The target is a stress-response A/B barrel domain-containing protein.

Target sequence: MVKHIVLVRFKKETSQAAIRAIFEKIRALESVLPTMQSFDYGLYNGAEARYKGFDYAFYMTFNNAQERDEYLVHPEHVKVGTELRSMLDPEGSESFFAFDYDTDLL

Starting nanobody binder, numbered sequentially: EVQLVESGGGLVQPGRSLTLSCAASGSNSGAYLFGWYRQAPGKQRELVAAIISGATNYADSVKGRFTISRDNAKNSIYLQMNSLRPEDTALYYCARSSEFGDLFDYWGQGTQVTVSS

Predicted starting complex, target first:
């Protein structure tokens, strides 16, 4: 299983409704990418202030790296990703962080 | 620093072919997402093709006519454009993701493709 975890920091003025809307657009990718599984998202809720400035995360799983790569190159993913990027704090890579791992490799 | 330099654009007649090249500096593993974008006069920039590792995808308007490919030994990304049409006329950009993202962060200066009779 490949796990795709993404941490993001939105612009300060971004409403909760706008944040929910973009995450639901990402969820809707399941309709064109049926290999995309277990999509969830949420606000940081840690007991300690160790969030490194990221306020939200989203998560999905794929059967393997090939299915994850097919998601990454899909035009609908790229389109939603462009919209997401426009909502992030423009301080470069510090507003978007993707961490992927394969449970079969450990 | 990542630099992307496109080449291979030009003026061609409809129905002809062109190959665009993108020379990338720095590390060029299969882990980076690369794409070709185009922007026609008065239109928004659009994704034409994308590649990561062995996966590729295309905009519907170019599917079956354009092919994206990668040569890791030459650190280069290519766009083979066949059966060119006047509506393919645009400035073509190469783009790459950051090390830790699946969003396009690095862009070339672009190469002009003009298809006219």
């Amino acid at each position: 299983m490949v796990k795709h975890i993404v941490l993001v920091r939105f612009k300060k003025e971004t409403s909760q409704a706008a944040i929910r809307a973009i995450f639901e657009k990402i969820r809707a990718l399941e309709s064109v990418l049926p290999t995309m599984q277990s999509f969830d998202y949420g606000l940081y809720n840690g007991a300690e202030a160790r969030y490194k400035g990221f306020d939200y995360a989203f998560y999905m799983t794929f059967n393997n790296a090939q299915e994850r790569d097919e998601y990454l190159v899909h035009p609908e993913h790229v389109k939603v990703g462009t919209e997401l990027r426009s909502m992030l704090d423009p301080e470069g890579s510090e507003s978007f962080f993707a961490f992927d791992y394969d449970t079969d490799l450990l | 620093e990542v630099q992307l330099v496109e080449s291979g654009g030009g003026l061609v007649q409809p129905g002809r072919s062109l190959t665009l090249s993108c020379a990338a500096s720095g590390s060029n593993s299969g882990a980076y997402l690369f794409g070709w974008y185009r922007q026609a006069p008065g239109k928004q920039r659009e994704l034409v093709a994308a590649i990561i590792s062995g996966a590729t995808n295309y905009a519907d308007s170019v599917k079956g006519r354009f092919t994206i490919s990668r040569d890791n030994a030459k650190n280069s990304i290519y766009l083979q454009m066949n059966s060119l049409r006047p509506e393919d006329t645009a400035l073509y950009y190469c783009a790459r993701s950051s090390e830790f993202g699946d969003l396009f962060d690095y862009w070339g200066q672009g190469t002009q493709v003009t298809v006219s009779s």

All structures and outcomes here are computed predictions, untested by experiment.

Problem: In the binder, I52 touches target D69, L72 and V73, D102 touches target L72 and F96, and L103 touches target G81, R85 and F96. Is I52H/D102W/L103Q predicted to be better, worse or tied?

Solution: Far worse, with no reliable pose. Polar replacements for I52 and L103, or tryptophan's bulk, may spoil the fit. The starting design remains the running best, since only improvements carry forward.

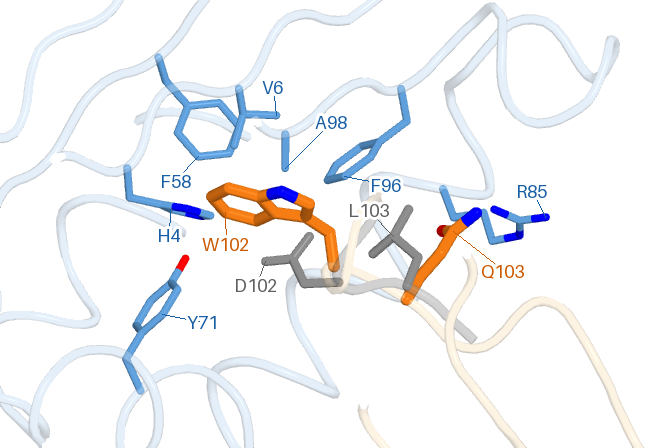
D102W/L103Q overlaid on the earlier pose near target R85 and F96, with old side chains gray, new ones orange and target residues blue. Each close-up shows one of several predicted models, with close polar atoms joined by dashes; the text counts only contacts that most of the models share.

Problem: Binder D102 meets target L72 and F96, F104 meets target V78, and D105 forms a salt bridge with target R85. Would D102M/F104L/D105P make the modelled complex more or less stable?

Solution: Far less stable, and the binder's placement is uncertain. Proline removes a charge and may distort CDR3, though any of the substitutions could contribute.

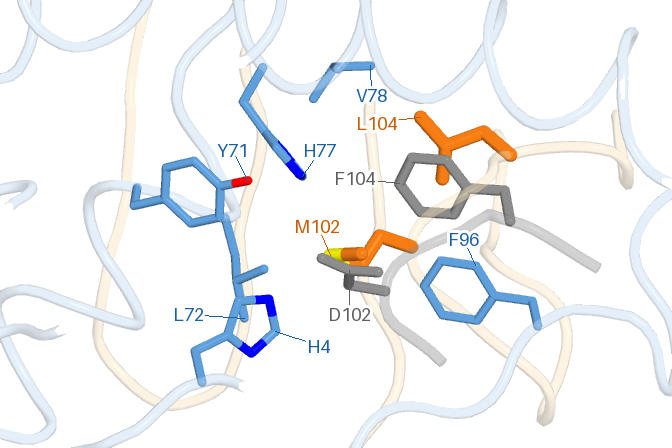
D102M/F104L beside target L72, V78 and F96.

Problem: Binder A50 rests on target V73, L103 on target G81, R85 and F96, and D105 pairs with target R85. What does A50Q/L103Y/D105E do to predicted binding?

Solution: It greatly impairs it. No dependable pose emerges, so crowding by the larger side chains is only a guess.

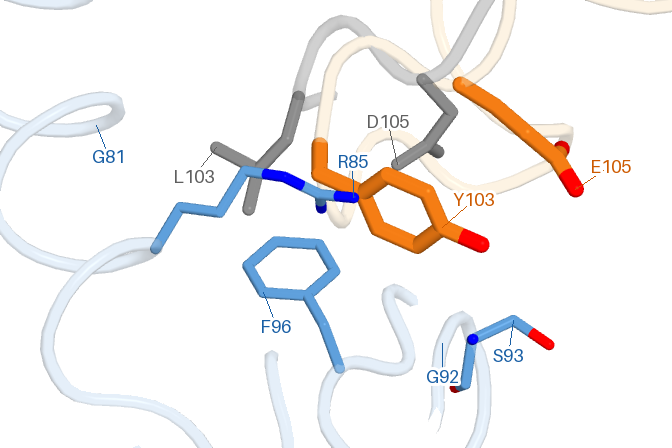
L103Y/D105E overlaid on the earlier pose near target G81, R85 and F96.

Problem: D105E alone lengthens the binder's salt-bridge partner for target R85. Is the prediction better, worse or a tie?

Solution: A tie. E105 only grazes target R85, G92 and S93, suggesting that the salt bridge adds little here and that the previous loss involves A50Q or L103Y.

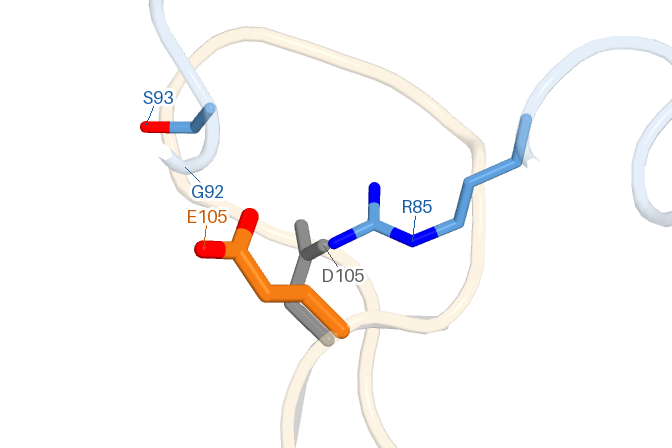
D105E beside target R85, G92 and S93.

Problem: Binder A55, in CDR2, lies against target helix residues D69, E70 and V73. Would A55Y raise or lower the complex's predicted stability?

Solution: Lower it, leaving no trustworthy pose. A rigid aromatic ring may be hard to accommodate so close to the helix.

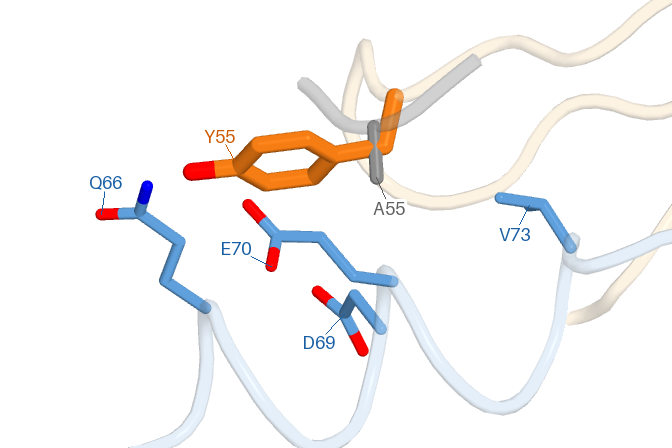
A55Y beside target D69, E70 and V73.

Problem: Binder L33 contacts target V73, N57 contacts target V73, H74 and P75, and L103 contacts target G81, R85 and F96. How does L33A/N57W/L103W affect binding?

Solution: Predicted binding falls sharply, and the pose is unresolved. Shrinking L33 could leave a cavity, while the tryptophans could crowd the interface.

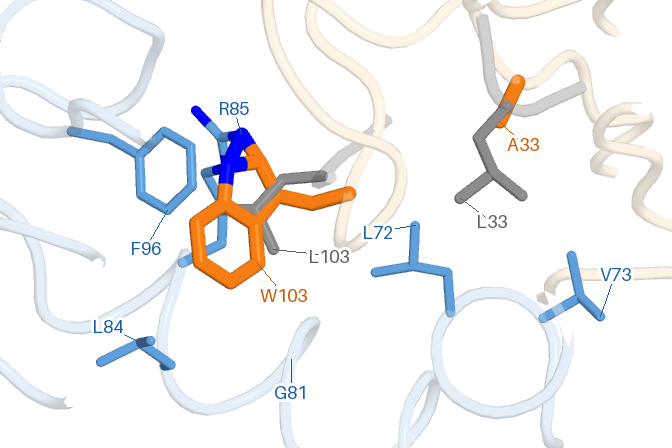
L33A/L103W near target V73, G81, R85 and F96.

Problem: Binder A55 touches target D69, E70 and V73, G101 skims target F96 and A98, and D105 pairs with target R85. Tag A55L/G101H/D105W as better, worse or tied.

Solution: A predicted tie. L55 keeps alanine's contacts, H101 brushes target L72 and D100, and W105 lies against target R85 and F96, with a backbone hydrogen bond to R85. Binder I52 loses target L72 and binder N57 loses target H74, so gains and losses may cancel.

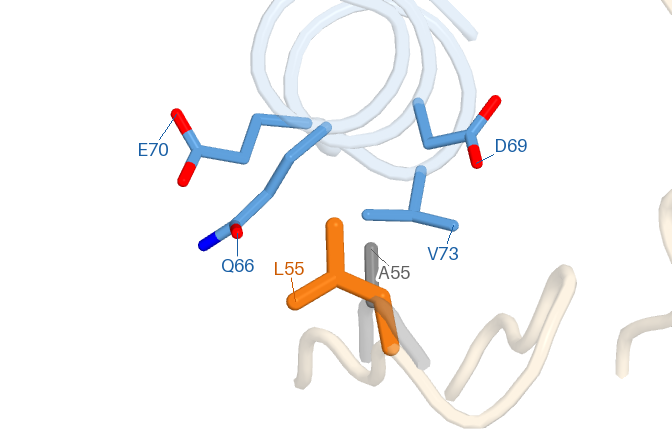
A55L beside target D69, E70 and V73.

Problem: Binder I51 grazes target V73, L103 covers target G81, R85 and F96, and D105 pairs with target R85. Would the complex be more or less stable with I51V/L103F/D105Y?

Solution: About equally stable, as modelled. V51 and F103 keep the old contacts, while Y105 trades the salt bridge for packing against target R85 and G92. Position 103 apparently accepts another hydrophobic side chain.

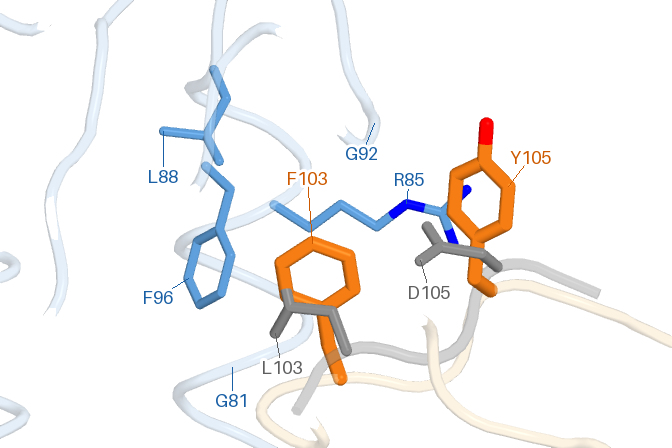
L103F/D105Y beside target G81, R85, G92 and F96.

Problem: Binder F34 and S98 make no lasting target contact, while F100 rests on target F97 and shares a backbone hydrogen bond with target A98. Explain what F34W/S98A/F100W does to binding.

Solution: It leaves predicted binding about unchanged. W100 moves to target R68, L72 and D100, perhaps exchanging one useful patch for another. Binder A98 skims target S93, and W34 still lacks a steady partner.

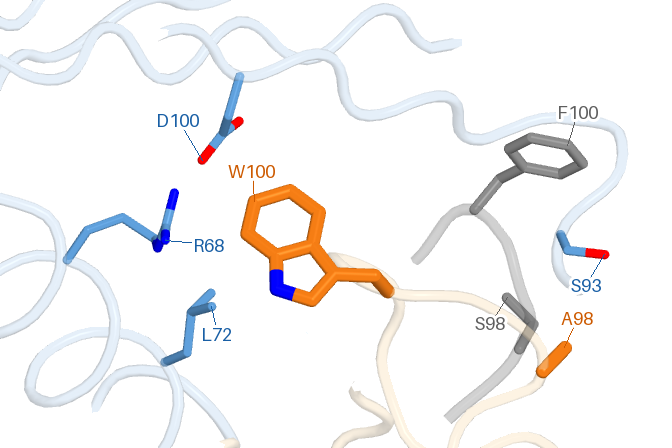
S98A/F100W near target R68, L72, S93 and D100, with the old binder overlaid on the new pose.

Problem: D105W alone replaces the binder aspartate paired with target R85. Better, worse or tie?

Solution: Better in the prediction, so this becomes the running best. W105 spreads across target R85, L88, G92, S93 and F96, and binder F100 gains target S93 and E94. Broad packing probably outweighs the lost salt bridge, a benefit that A55L/G101H seems to have offset earlier.

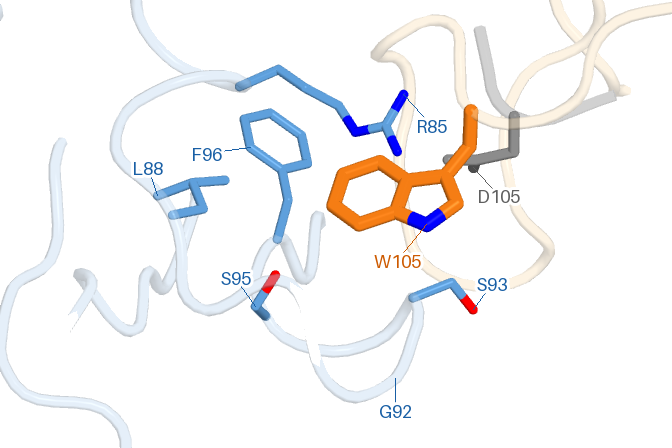
D105W beside target R85, L88, G92, S93 and F96.

Problem: Binder N57 now touches target V73 and P75, L103 covers target G81, R85 and F96, and Y106 brushes target S93. Would N57D/L103P/Y106F make the modelled complex more or less stable?

Solution: Less stable. D57 adds target H74, but P103 loses target R85 and F106 has no steady contact. Proline may cover this patch poorly or constrain CDR3, though its effect is not isolated.

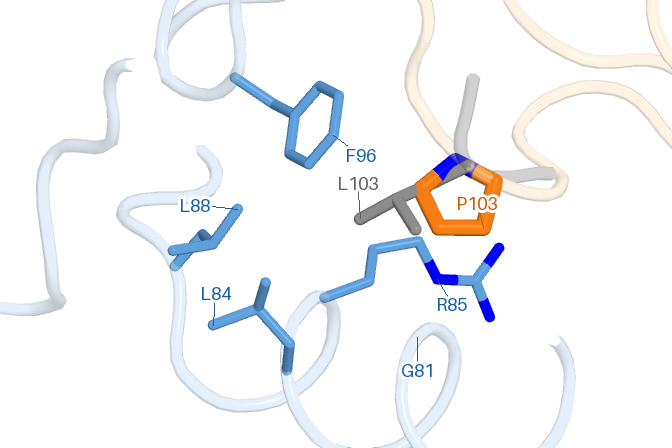
L103P beside target G81, R85 and F96.

Problem: Binder F100 engages target S93, E94, F97 and A98, G101 skims target F96 and A98, and F104 meets target V78 and R85. What does F100K/G101W/F104Q do to binding?

Solution: It severely weakens predicted binding, and the pose shifts. W101 reaches target L72, F96 and A98, and Q104 hydrogen-bonds to target R85, but K100 has no steady partner. The new contacts probably cannot replace both phenylalanines' packing and the backbone pairing with target A98.

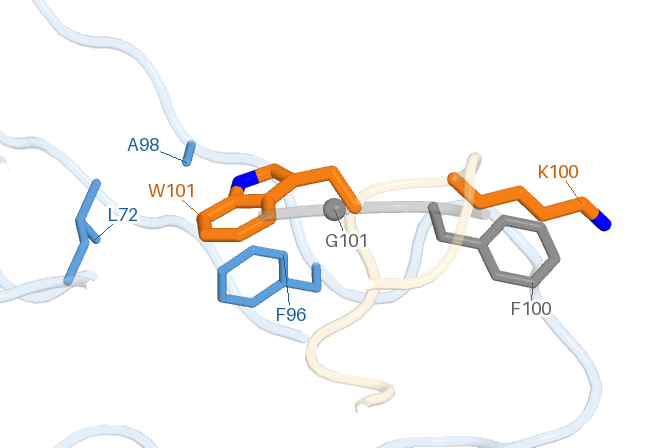
F100K/G101W near target L72, F96 and A98, with the old binder overlaid on the new pose.

Problem: Binder I52 touches target D69, L72 and V73, S98 grazes target S93, and W105 spans target R85, L88, G92, S93 and F96. Tag I52H/S98W/W105S as better, worse or tied.

Solution: Far worse in the prediction, without a credible pose. Serine is unlikely to match tryptophan's coverage, and I52H again accompanies a large loss, though it is never tested alone.

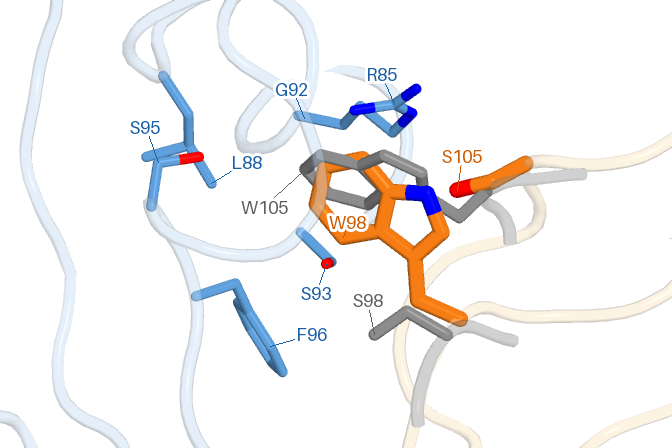
S98W/W105S near target R85, S93 and F96.

Problem: Binder L33, in CDR1, now only brushes target L72 and V73. Would L33Q make the complex more or less stable?

Solution: Far less stable, as computed, with no settled placement. The light contacts do not explain so large an effect. Possibly an amide is costly to bury beside these nonpolar helix residues.

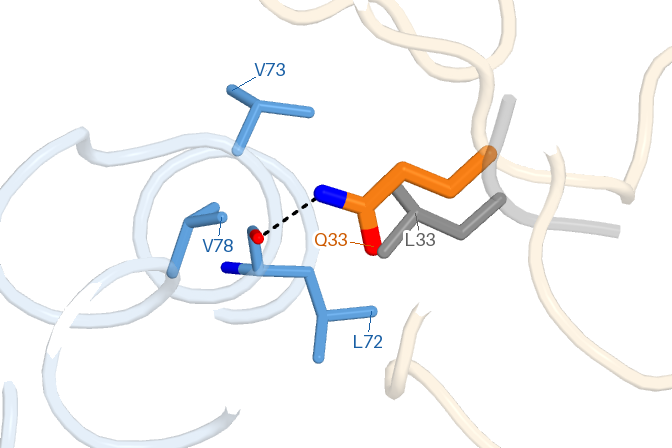
L33Q near target L72, V73 and V78.

Problem: Binder S53, Y58 and S98 lightly touch target D69, P75 and S93, respectively. Explain what S53N/Y58A/S98G does to binding.

Solution: It enhances predicted binding, and all three substitutions join the running best. N53 hydrogen-bonds to target D69, A58 still grazes target P75, and G98 has no steady contact. Binder L47 gains target P75, and binder N57 regains target H74. Asparagine's longer reach plausibly helps, but the credit cannot be divided.

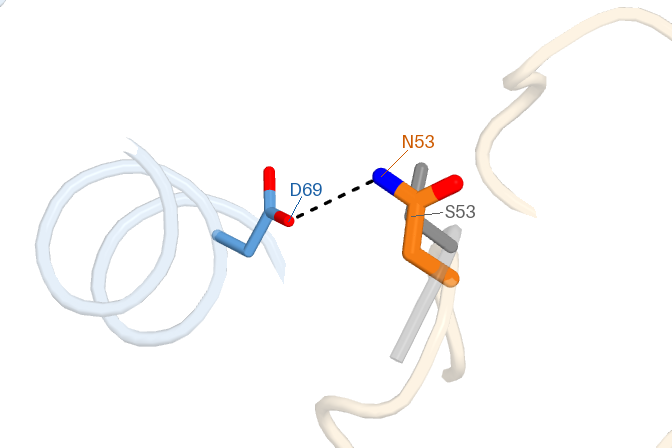
S53N beside target D69.

Problem: Binder G101 skims target F96 and A98, while D102 now rests on target F96 and W105 on target R85. Is G101V/D102V/W105R predicted to be better, worse or tied?

Solution: Far worse. V101 meets target L72 and V102 meets target H77, but R105 finds no steady partner, and binder F100 loses its backbone bond to target A98. Repulsion from target R85 and a rearranged CDR3 may both contribute.

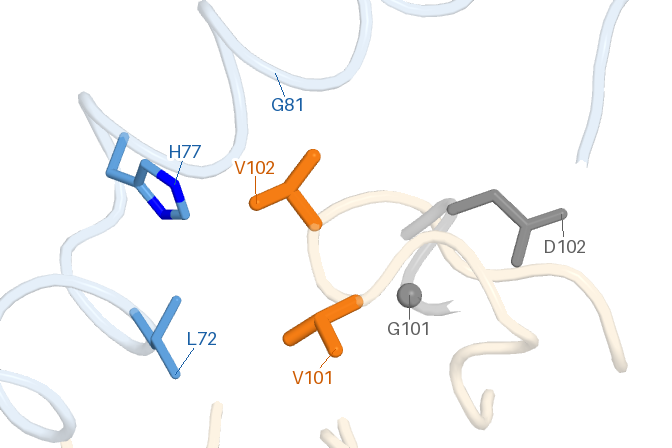
G101V/D102V near target L72 and H77, with the old binder overlaid on the new pose.

Problem: Binder I52 touches target D69, L72 and V73, G101 skims target F96 and A98, and W105 rests on target R85. Would I52L/G101S/W105D make the modelled complex more or less stable?

Solution: More stable, making this the running best. L52 keeps target D69 and L72. S101 and D105 both hydrogen-bond to target S93, D105 restores the salt bridge to target R85, and binder D102 gains a hydrogen bond to target H77. This polar network may explain why aspartate suits a position where tryptophan earlier did better, although W105D is not isolated here.

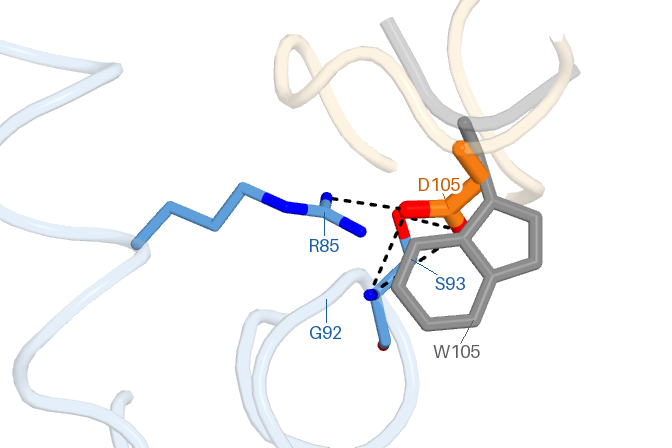
W105D beside target R85, G92 and S93.

Problem: Binder L52 touches target D69 and L72, N53 hydrogen-bonds to target D69, and D102 engages target L72, H77 and F96. What does L52I/N53S/D102Y do to binding?

Solution: Predicted binding hardly changes, so the running best stands. I52 adds target V73, while S53 loses the hydrogen bond. Y102 leaves target H77, lies against target H4, L72 and A98, and hydrogen-bonds to target D100, perhaps balancing the losses.

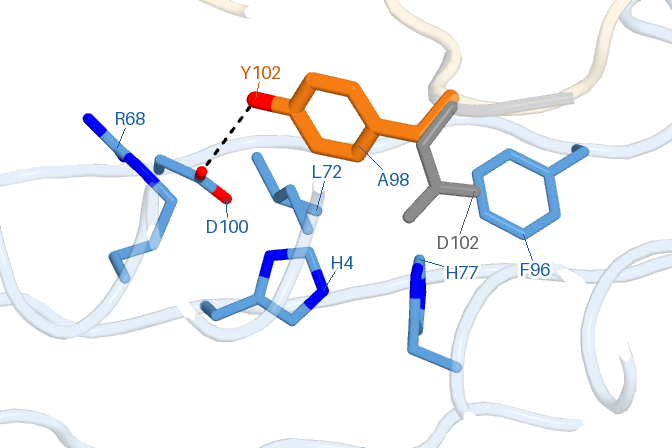
D102Y near target H4, L72, H77, A98 and D100.

The overall best carries I52L/S53N/Y58A/S98G/G101S and is predicted to be far better than the start: EVQLVESGGGLVQPGRSLTLSCAASGSNSGAYLFGWYRQAPGKQRELVAAILNGATNAADSVKGRFTISRDNAKNSIYLQMNSLRPEDTALYYCARSGEFSDLFDYWGQGTQVTVSS

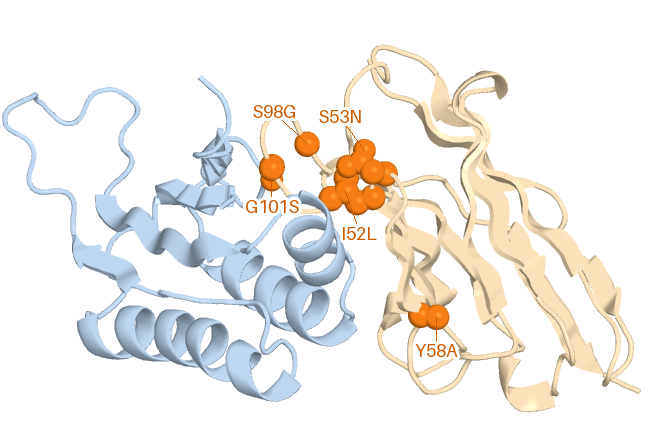
The final complex, with the target pale blue, the binder pale orange and side chains that differ from the start as orange spheres.

The predictions favor a binder that covers target L72, V73 and V78 with aliphatic side chains at positions 33, 47, 50 and 52. Around these, binder A55 and N57 lie along the target surface, and N53 offers a hydrogen bond to target D69.

In CDR3, they favor an aromatic residue at 100, where phenylalanine allows backbone pairing with target A98, and leucine or phenylalanine at 103 over target G81, R85 and F96. Binder F104 adds a backbone hydrogen bond to target R85, while polar S101, D102 and D105 engage target S93, H77 and R85. Tryptophan at 105 offers a packing alternative in some settings.

The predictions disfavor glutamine at binder position 33 and tyrosine at 55. With less certainty, because these come only in combinations, they also argue against histidine at 52, proline at 103 or 105, and positive charge at 100 or 105.